The target is a UPF0033 domain-containing protein from Elstera; the sequence used may represent just one domain of it.

Target sequence: MNSFSDQPLIVDCTGMRCPLPILHFRKAARAAEFGKSLLLLSDDPNTHRDFAAFCHAAGHVLVAVEEQAGRWQFLVQPGCAAETGGE

Starting nanobody (VHH): QVQLVESGGGLVQAGGSLRLSCAASGYPISKFNDGWYRQAPGKERELVAGIYLYADPLYYADSVKGRFTISRDNAKNTVYLQMNSLKPEDTAVYYCAALRLFSGYDEYWGQGTQVTVSS

Backbone model:
Amino acid sequence: MNSFSDQPLIVDCTGMRCPLPILHFRKAARAAEFGKSLLLLSDDPNTHRDFAAFCHAAGHVLVAVEEQAGRWQFLVQPGCAAETGGE
Amino acid sequence: QVQLVESGGGLVQAGGSLRLSCAASGYPISKFNDGWYRQAPGKERELVAGIYLYADPLYYADSVKGRFTISRDNAKNTVYLQMNSLKPEDTAVYYCAALRLFSGYDEYWGQGTQVTVSS
Repeated sequence: MNSFSDQPLIVDCTGMRCPLPILHFRKAARAAEFGKSLLLLSDDPNTHRDFAAFCHAAGHVLVAVEEQAGRWQFLVQPGCAAETGGE
Repeated sequence: QVQLVESGGGLVQAGGSLRLSCAASGYPISKFNDGWYRQAPGKERELVAGIYLYADPLYYADSVKGRFTISRDNAKNTVYLQMNSLKPEDTAVYYCAALRLFSGYDEYWGQGTQVTVSS
């Protein structure tokens, strides 16, 4: 029991610009199975500035954030509020 | 090889304090996203406090804000969790974890340390 999940679902938004990375992430989070972590890949400067606030507002837990040469990775554990938004 | 060893758990009365330590070896702890997680019996493991490698540096779960403080001492290669005003609901096994994304997805966990808070 030493893992967040078997493997995170990769959401590769490299090359996309605002608002596309967050929109793709939202779609992937809604489709993900229970307990599945997501790994967002992005090189858009606006995404890294705003993504932490988006996660907090959506009830997602942002467990890791890294940057290298303008490329970003965000490891997220989704919350149930985002999954039930339309009940 | 990265290794994490937790210490500092134990039995404490409600209202008391404990300080958990996570000593790392094999790689600088400052190169990871560091976190303390807890798992109570019958519950899912939750992130309690974290230090992100980049961005605004600290995370706290709502249930521990104002009571718990995460910190890092790079010279000792150690991450700490100061737990104050402890409540019985804080009873759990506490794990430290170190995550690294860009060098390939890497995830390291300690063995866990038991914290038991009596009423």

The site centred on the target's β-strand from Val61 to Gln68, the neighbouring strands and the N-terminal tail around Phe4. The nanobody's CDR loops met the strands, while framework residues and the end of CDR3 held the tail. Numbering is sequential along each chain and follows no antibody scheme. Nothing was tested at the bench: structures and binding effects alike were computed. Each mutant was made from, and compared with, the best design so far, called the parent sequence.

## Mutant 1: R100N

Arg100 in CDR3 only grazed target Glu66. Replacing it with asparagine was predicted to diminish binding greatly, and the nanobody could no longer be placed reliably. So slight a contact did not explain the loss; arginine may have supported the loop or complemented the nearby acidic residues.

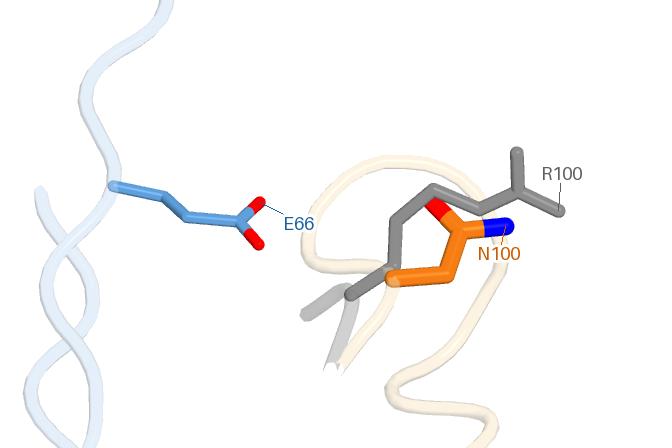
R100N overlaid on the parent pose near target Glu66, with the old side chain gray, the new one orange and target residues blue. The close-ups each come from a single predicted structure, whose polar contacts are dashed; the description keeps to bonds found in a majority of the models.

## Mutant 2: F102L+E107A

In CDR3, Phe102 lay across target Glu66 to Gln68 and Arg71 to Gln73, while Glu107 touched target Ser3 and hydrogen-bonded to the Phe4 backbone. Predicted affinity was far lower with both replaced. No dependable complex emerged, and the loss of either the ring or the carboxylate could have been responsible.

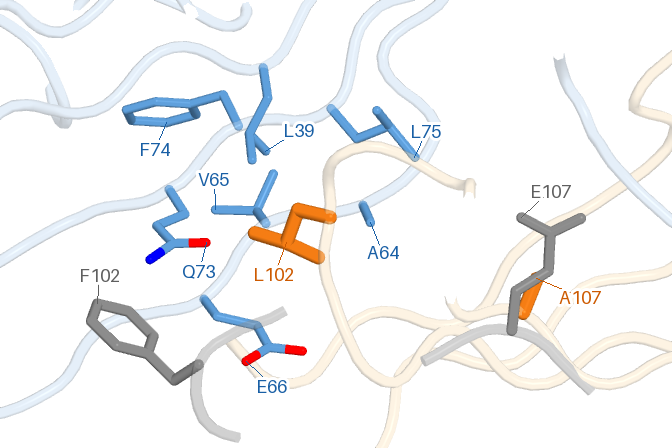
F102L+E107A overlaid on the parent pose, with target residues including Glu66, Gln73 and Leu75.

## Mutant 3: Y54V

Tyr54 in CDR2 leaned against target Glu67 and Trp72 and made a main-chain hydrogen bond with Val65. With valine there, the modelled interface improved, and Y54V entered the parent sequence.

Val54 sat against target Val65 and Glu66, and the backbone of binder Leu53 now paired with target Val65 and Glu67. A smaller, β-branched side chain probably let CDR2 align with the strand's edge. Farther away, binder Arg45 lost its bond to target Ser3.

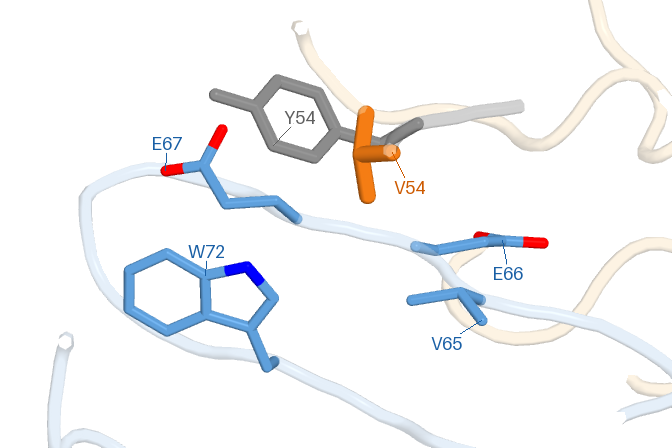
Y54V beside target Val65, Glu66, Glu67 and Trp72.

## Mutant 4: L53S+F102L

Binder Leu53 supplied that new backbone pairing and rested on target Glu66, next to the patch covered by binder Phe102. Changing both brought a large predicted loss, leaving the binding mode undefined. Each change removed nonpolar surface around target Glu66. F102L had now appeared in two poor mutants, though never alone.

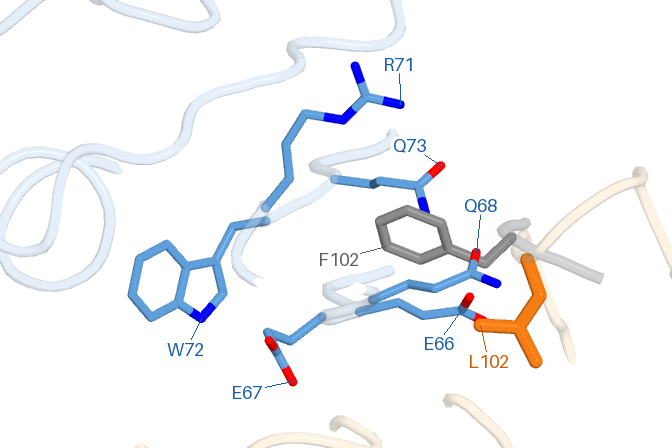
F102L against target Glu66 to Gln68 and Arg71 to Gln73.

## Mutant 5: V54K+L101F

Binder Val54 touched target Val65 and Glu66, and CDR3 Leu101 nestled among target Leu39, Ala64, Glu66, Gln73 and Leu75. This mutant underperformed badly in silico.

Lys54 formed a salt bridge with target Glu67 and Phe101 kept leucine's neighbours, but binder Leu53 lost its backbone bond to Glu67. An exposed charge pair often contributes little, and here it may not have offset poorer strand pairing or a crowded ring.

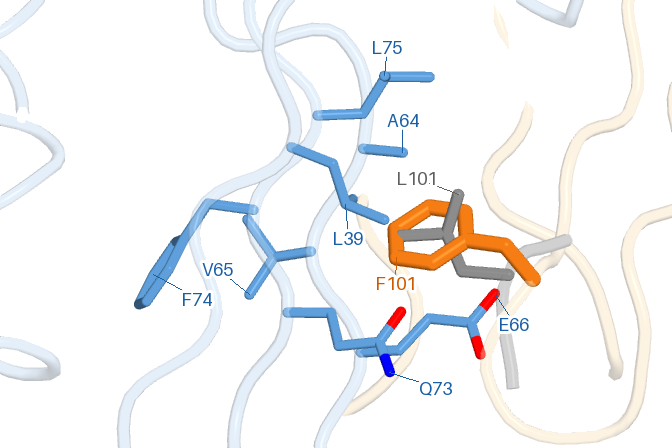
L101F among target Leu39, Ala64, Glu66, Gln73 and Leu75.

## Mutant 6: L99A

Leu99, near the start of CDR3, contacted target Val63 in the parent sequence. Trimming it to alanine made predicted affinity much lower, with no trustworthy placement on the target. A methyl group was probably too small to fill the space between the loop and the target's sheet.

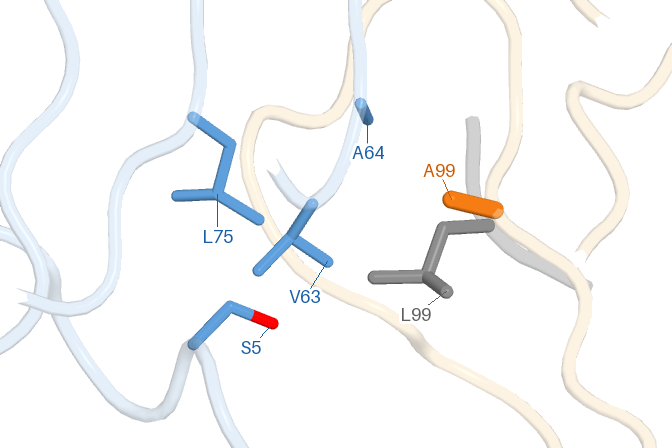
L99A overlaid on the parent pose near target Ser5, Val63, Ala64 and Leu75.

## Mutant 7: F102R

The ring of binder Phe102 spanned the target hairpin that carries Glu66 and Glu67. Arginine in its place was predicted to diminish binding.

Arg102 merely brushed target Glu66 and Gln68, and binder Leu53 lost its backbone pairing. Despite the glutamates, this surface seemed to suit a flat ring, able to lie on the aliphatic parts of long side chains, better than a positive charge.

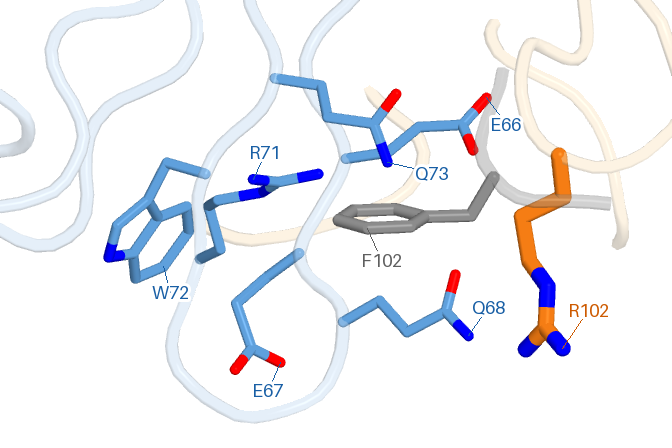
F102R beside target Glu66, Glu67, Gln68 and Gln73.

## Mutant 8: D56L+S103H

Neither Asp56 in CDR2 nor Ser103 in CDR3 had a persistent contact with the target. Together the changes gave a predicted gain, and both were carried forward.

Leu56 reached Ala52 on the target helix and Val65 on the strand, while His103 hydrogen-bonded to target Gln68. These additions at the rim apparently outweighed losing the bond from binder Leu53 to target Glu67, although their separate contributions were unknown.

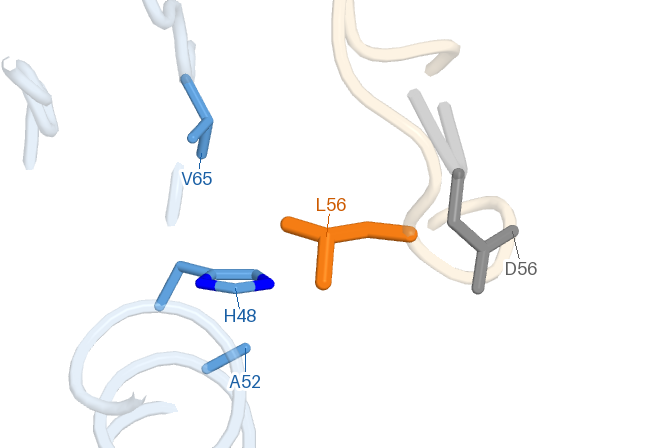
D56L near target His48, Ala52 and Val65.

## Mutant 9: L56M+R100Y

Binder Leu56 bridged target Ala52 and Val65, whereas binder Arg100 still only skimmed target Glu66. The modelled interface deteriorated sharply, to the point that no contacts could be assigned. This echoed R100N and hinted at an indirect role for arginine, but the more flexible methionine could also have contributed.

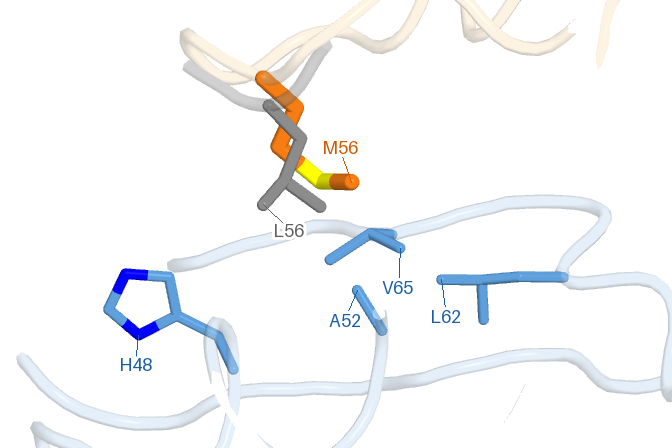
L56M overlaid on the parent pose near target His48, Ala52, Leu62 and Val65.

## Mutant 10: L56F+E107M

Here binder Leu56, on target Ala52 and Val65, was changed along with binder Glu107, which lay against target Ser3. Predicted affinity was essentially unchanged, and the parent sequence stayed.

Phe56 contacted target His48, Val65 and Trp72, while Met107 hardly reached target Phe4. The space between helix and sheet seemed to have room for a ring, though a gain at one position might have masked a loss at the other.

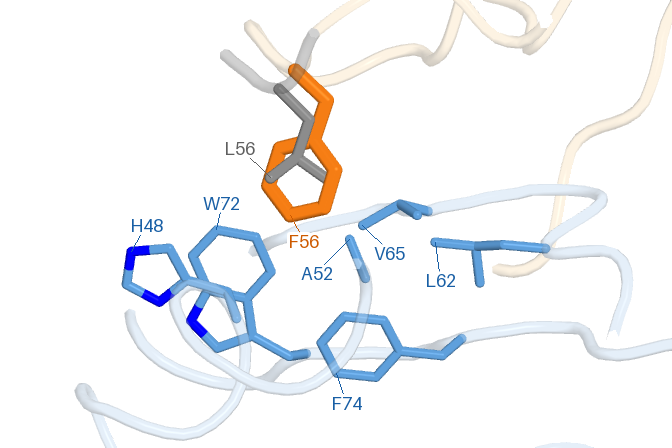
L56F among target His48, Ala52, Val65 and Trp72.

## Mutant 11: L99I+L101N

Binder Leu99 now touched target Phe4, and binder Leu101 sat among target Ala64, Glu66, Gln73 and Leu75. A large predicted loss followed their replacement, and the complex became too uncertain to interpret. Burying a polar amide against target Ala64 and Leu75 would plausibly be costly, but the changes were not separated here.

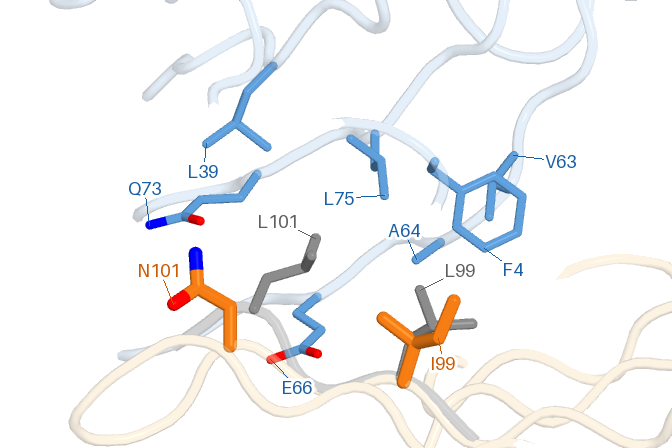
L99I+L101N overlaid on the parent pose, with target Phe4, Ala64, Glu66 and Leu75.

## Mutant 12: L99I+Y105M

In CDR3, Leu99 rested on target Phe4 and Tyr105 on target Leu75. This pair of changes outperformed the parent sequence in silico, and both were kept.

Ile99 made only glancing contacts, while Met105 settled against target Ser5, Pro8 and Leu39. Binder Arg45 and Glu107 also gained contact with target Phe4. Methionine's flexible chain may have fitted where the tail meets the sheet, though neither change was tried alone. Isoleucine's acceptability here pointed to L101N as the likelier problem in the previous mutant.

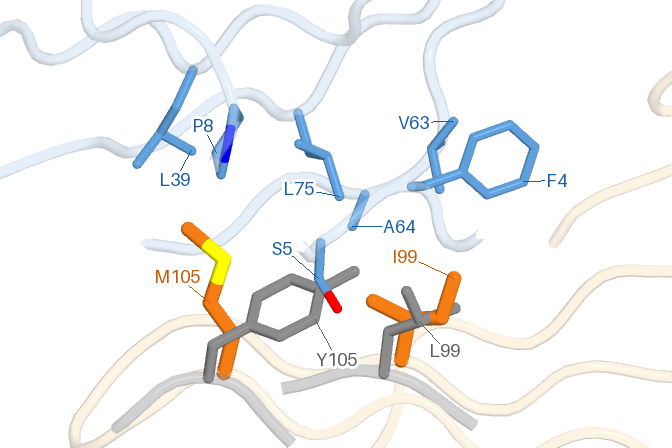
L99I+Y105M with target Phe4, Ser5, Pro8, Leu39 and Leu75.

## Mutant 13: Y52R+I99F

Tyr52 in CDR2 hydrogen-bonded to the backbone of target Leu62 and lay along Leu62, Ala64 and Val65. Binder Ile99 lightly touched target Phe4 and the sheet. Predicted affinity was far lower after both changes, and no credible arrangement was found. Either a charge on the nonpolar strand or excess bulk beneath CDR3 could have accounted for it.

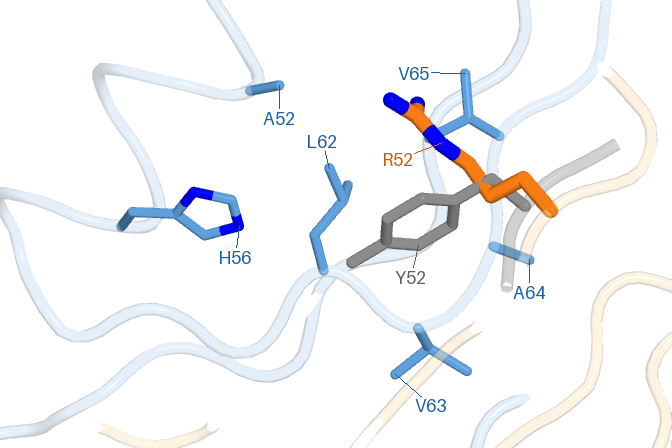
Y52R overlaid on the parent pose near target His56, Leu62, Ala64 and Val65.

## Mutant 14: L56N+F102I

Binder Leu56 covered target Ala52 and Val65, and binder Phe102 covered the target hairpin around Glu66 and Gln73. The combination was predicted to diminish binding severely, leaving the nanobody's position unresolved. Asparagine gave up nonpolar surface and isoleucine lacked the ring's breadth, so either or both may have mattered.

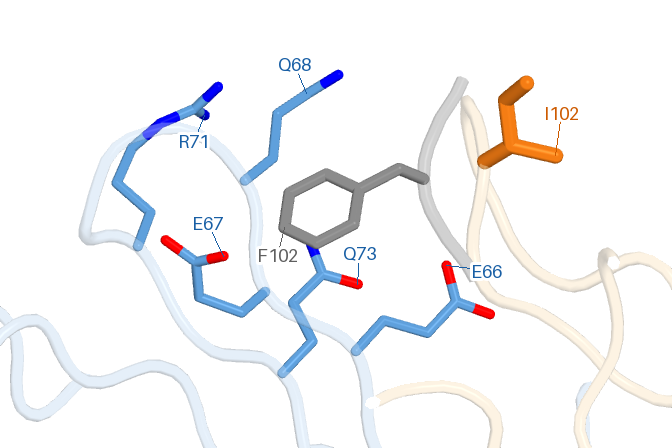
F102I overlaid on the parent pose against target Glu66, Glu67, Gln68, Arg71 and Gln73.

## Mutant 15: Y52K+L101Y

Binder Tyr52 and Leu101 both touched target Ala64, the former extending to target Leu62 and the latter to Leu75. With lysine and tyrosine in their places, the mutant underperformed by a wide margin in silico. There was no reliable structure to inspect, but both changes put polar groups near nonpolar surface, a likely penalty.

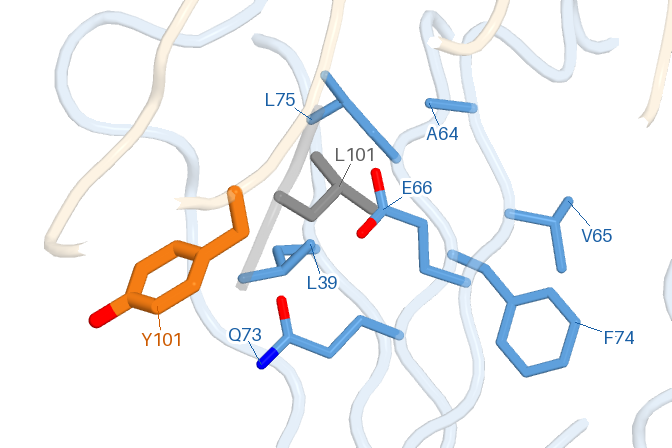
L101Y overlaid on the parent pose among target Leu39, Ala64, Gln73 and Leu75.

## Mutant 16: L101F

Binder Leu101, seated between target Ala64, Glu66, Gln73 and Leu75, was now changed alone. The result was a predicted loss.

Phe101 retained those neighbours and the backbone bond to target Glu66, but binder Phe102 left target Arg71 and binder His103 lost its bond to target Gln68. The larger ring probably fitted only by displacing the next part of the loop.

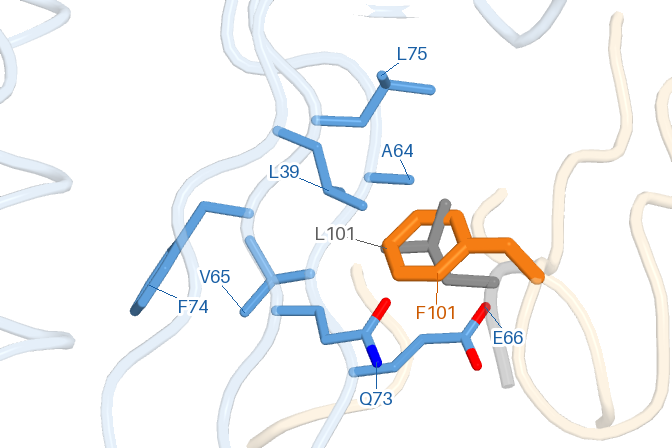
L101F among target Ala64, Glu66, Gln73 and Leu75.

## Mutant 17: Y52R

This single change replaced binder Tyr52, which bonded to the target Leu62 backbone and covered Ala64 and Val65. The modelled interface deteriorated drastically, with no well-defined complex remaining. Y52R was thus sufficient for a large predicted loss without I99F, presumably because arginine could not reproduce a rigid ring with a well-placed hydroxyl.

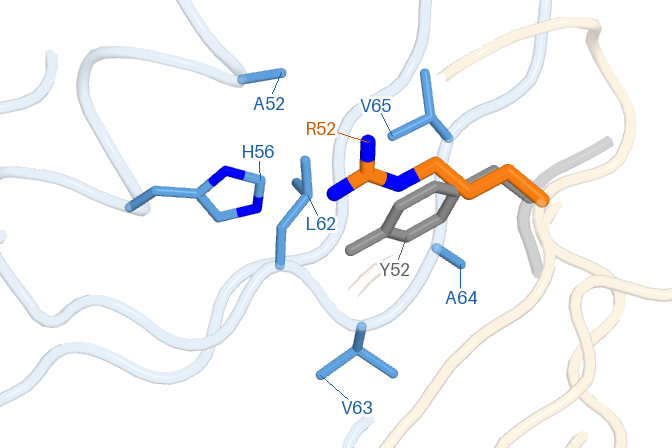
Y52R overlaid on the parent pose beside target Ala52, His56 and Leu62 to Val65.

## What the target wants from a binder

The best design was mutant 12, carrying Y54V+D56L+L99I+S103H+Y105M. It far outperformed the starting nanobody in silico, and its interface was predicted with confidence.

Final sequence: QVQLVESGGGLVQAGGSLRLSCAASGYPISKFNDGWYRQAPGKERELVAGIYLVALPLYYADSVKGRFTISRDNAKNTVYLQMNSLKPEDTAVYYCAAIRLFHGMDEYWGQGTQVTVSS

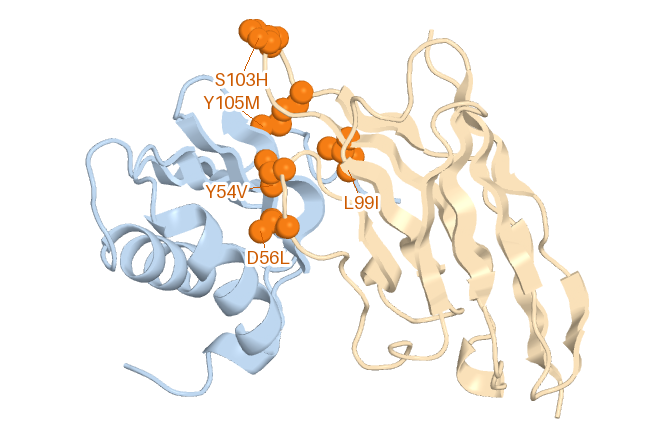
The whole final complex, with the target pale blue, the binder pale orange and side chains that differ from the start as orange spheres.

The predictions favored a binder that gripped the target strand from Leu62 to Gln68 through hydrogen bonds and closely fitted nonpolar side chains. The binder's core was Tyr52 along target Leu62 to Val65, Leu101 between target Ala64 and Leu75, and aromatic Phe102 across the hairpin. Binder Asn33 bonded to the same strand, and framework Tyr37, Arg45 and Trp109 surrounded target Phe4, though these four were never varied.

Around that core, the predictions favored compact valine at binder position 54, leucine or isoleucine at 99, and keeping Arg100 despite its minimal contact. A hydrophobic residue at 56, a hydrogen-bonding histidine at 103 and methionine at 105 were also favored, on the evidence of paired changes only. They argued against arginine in place of the rings at 52 or 102, enlarging Leu101 to phenylalanine, and shrinking position 99 to alanine. Even beside the target's glutamates, no mutant that introduced lysine or arginine was predicted to boost binding.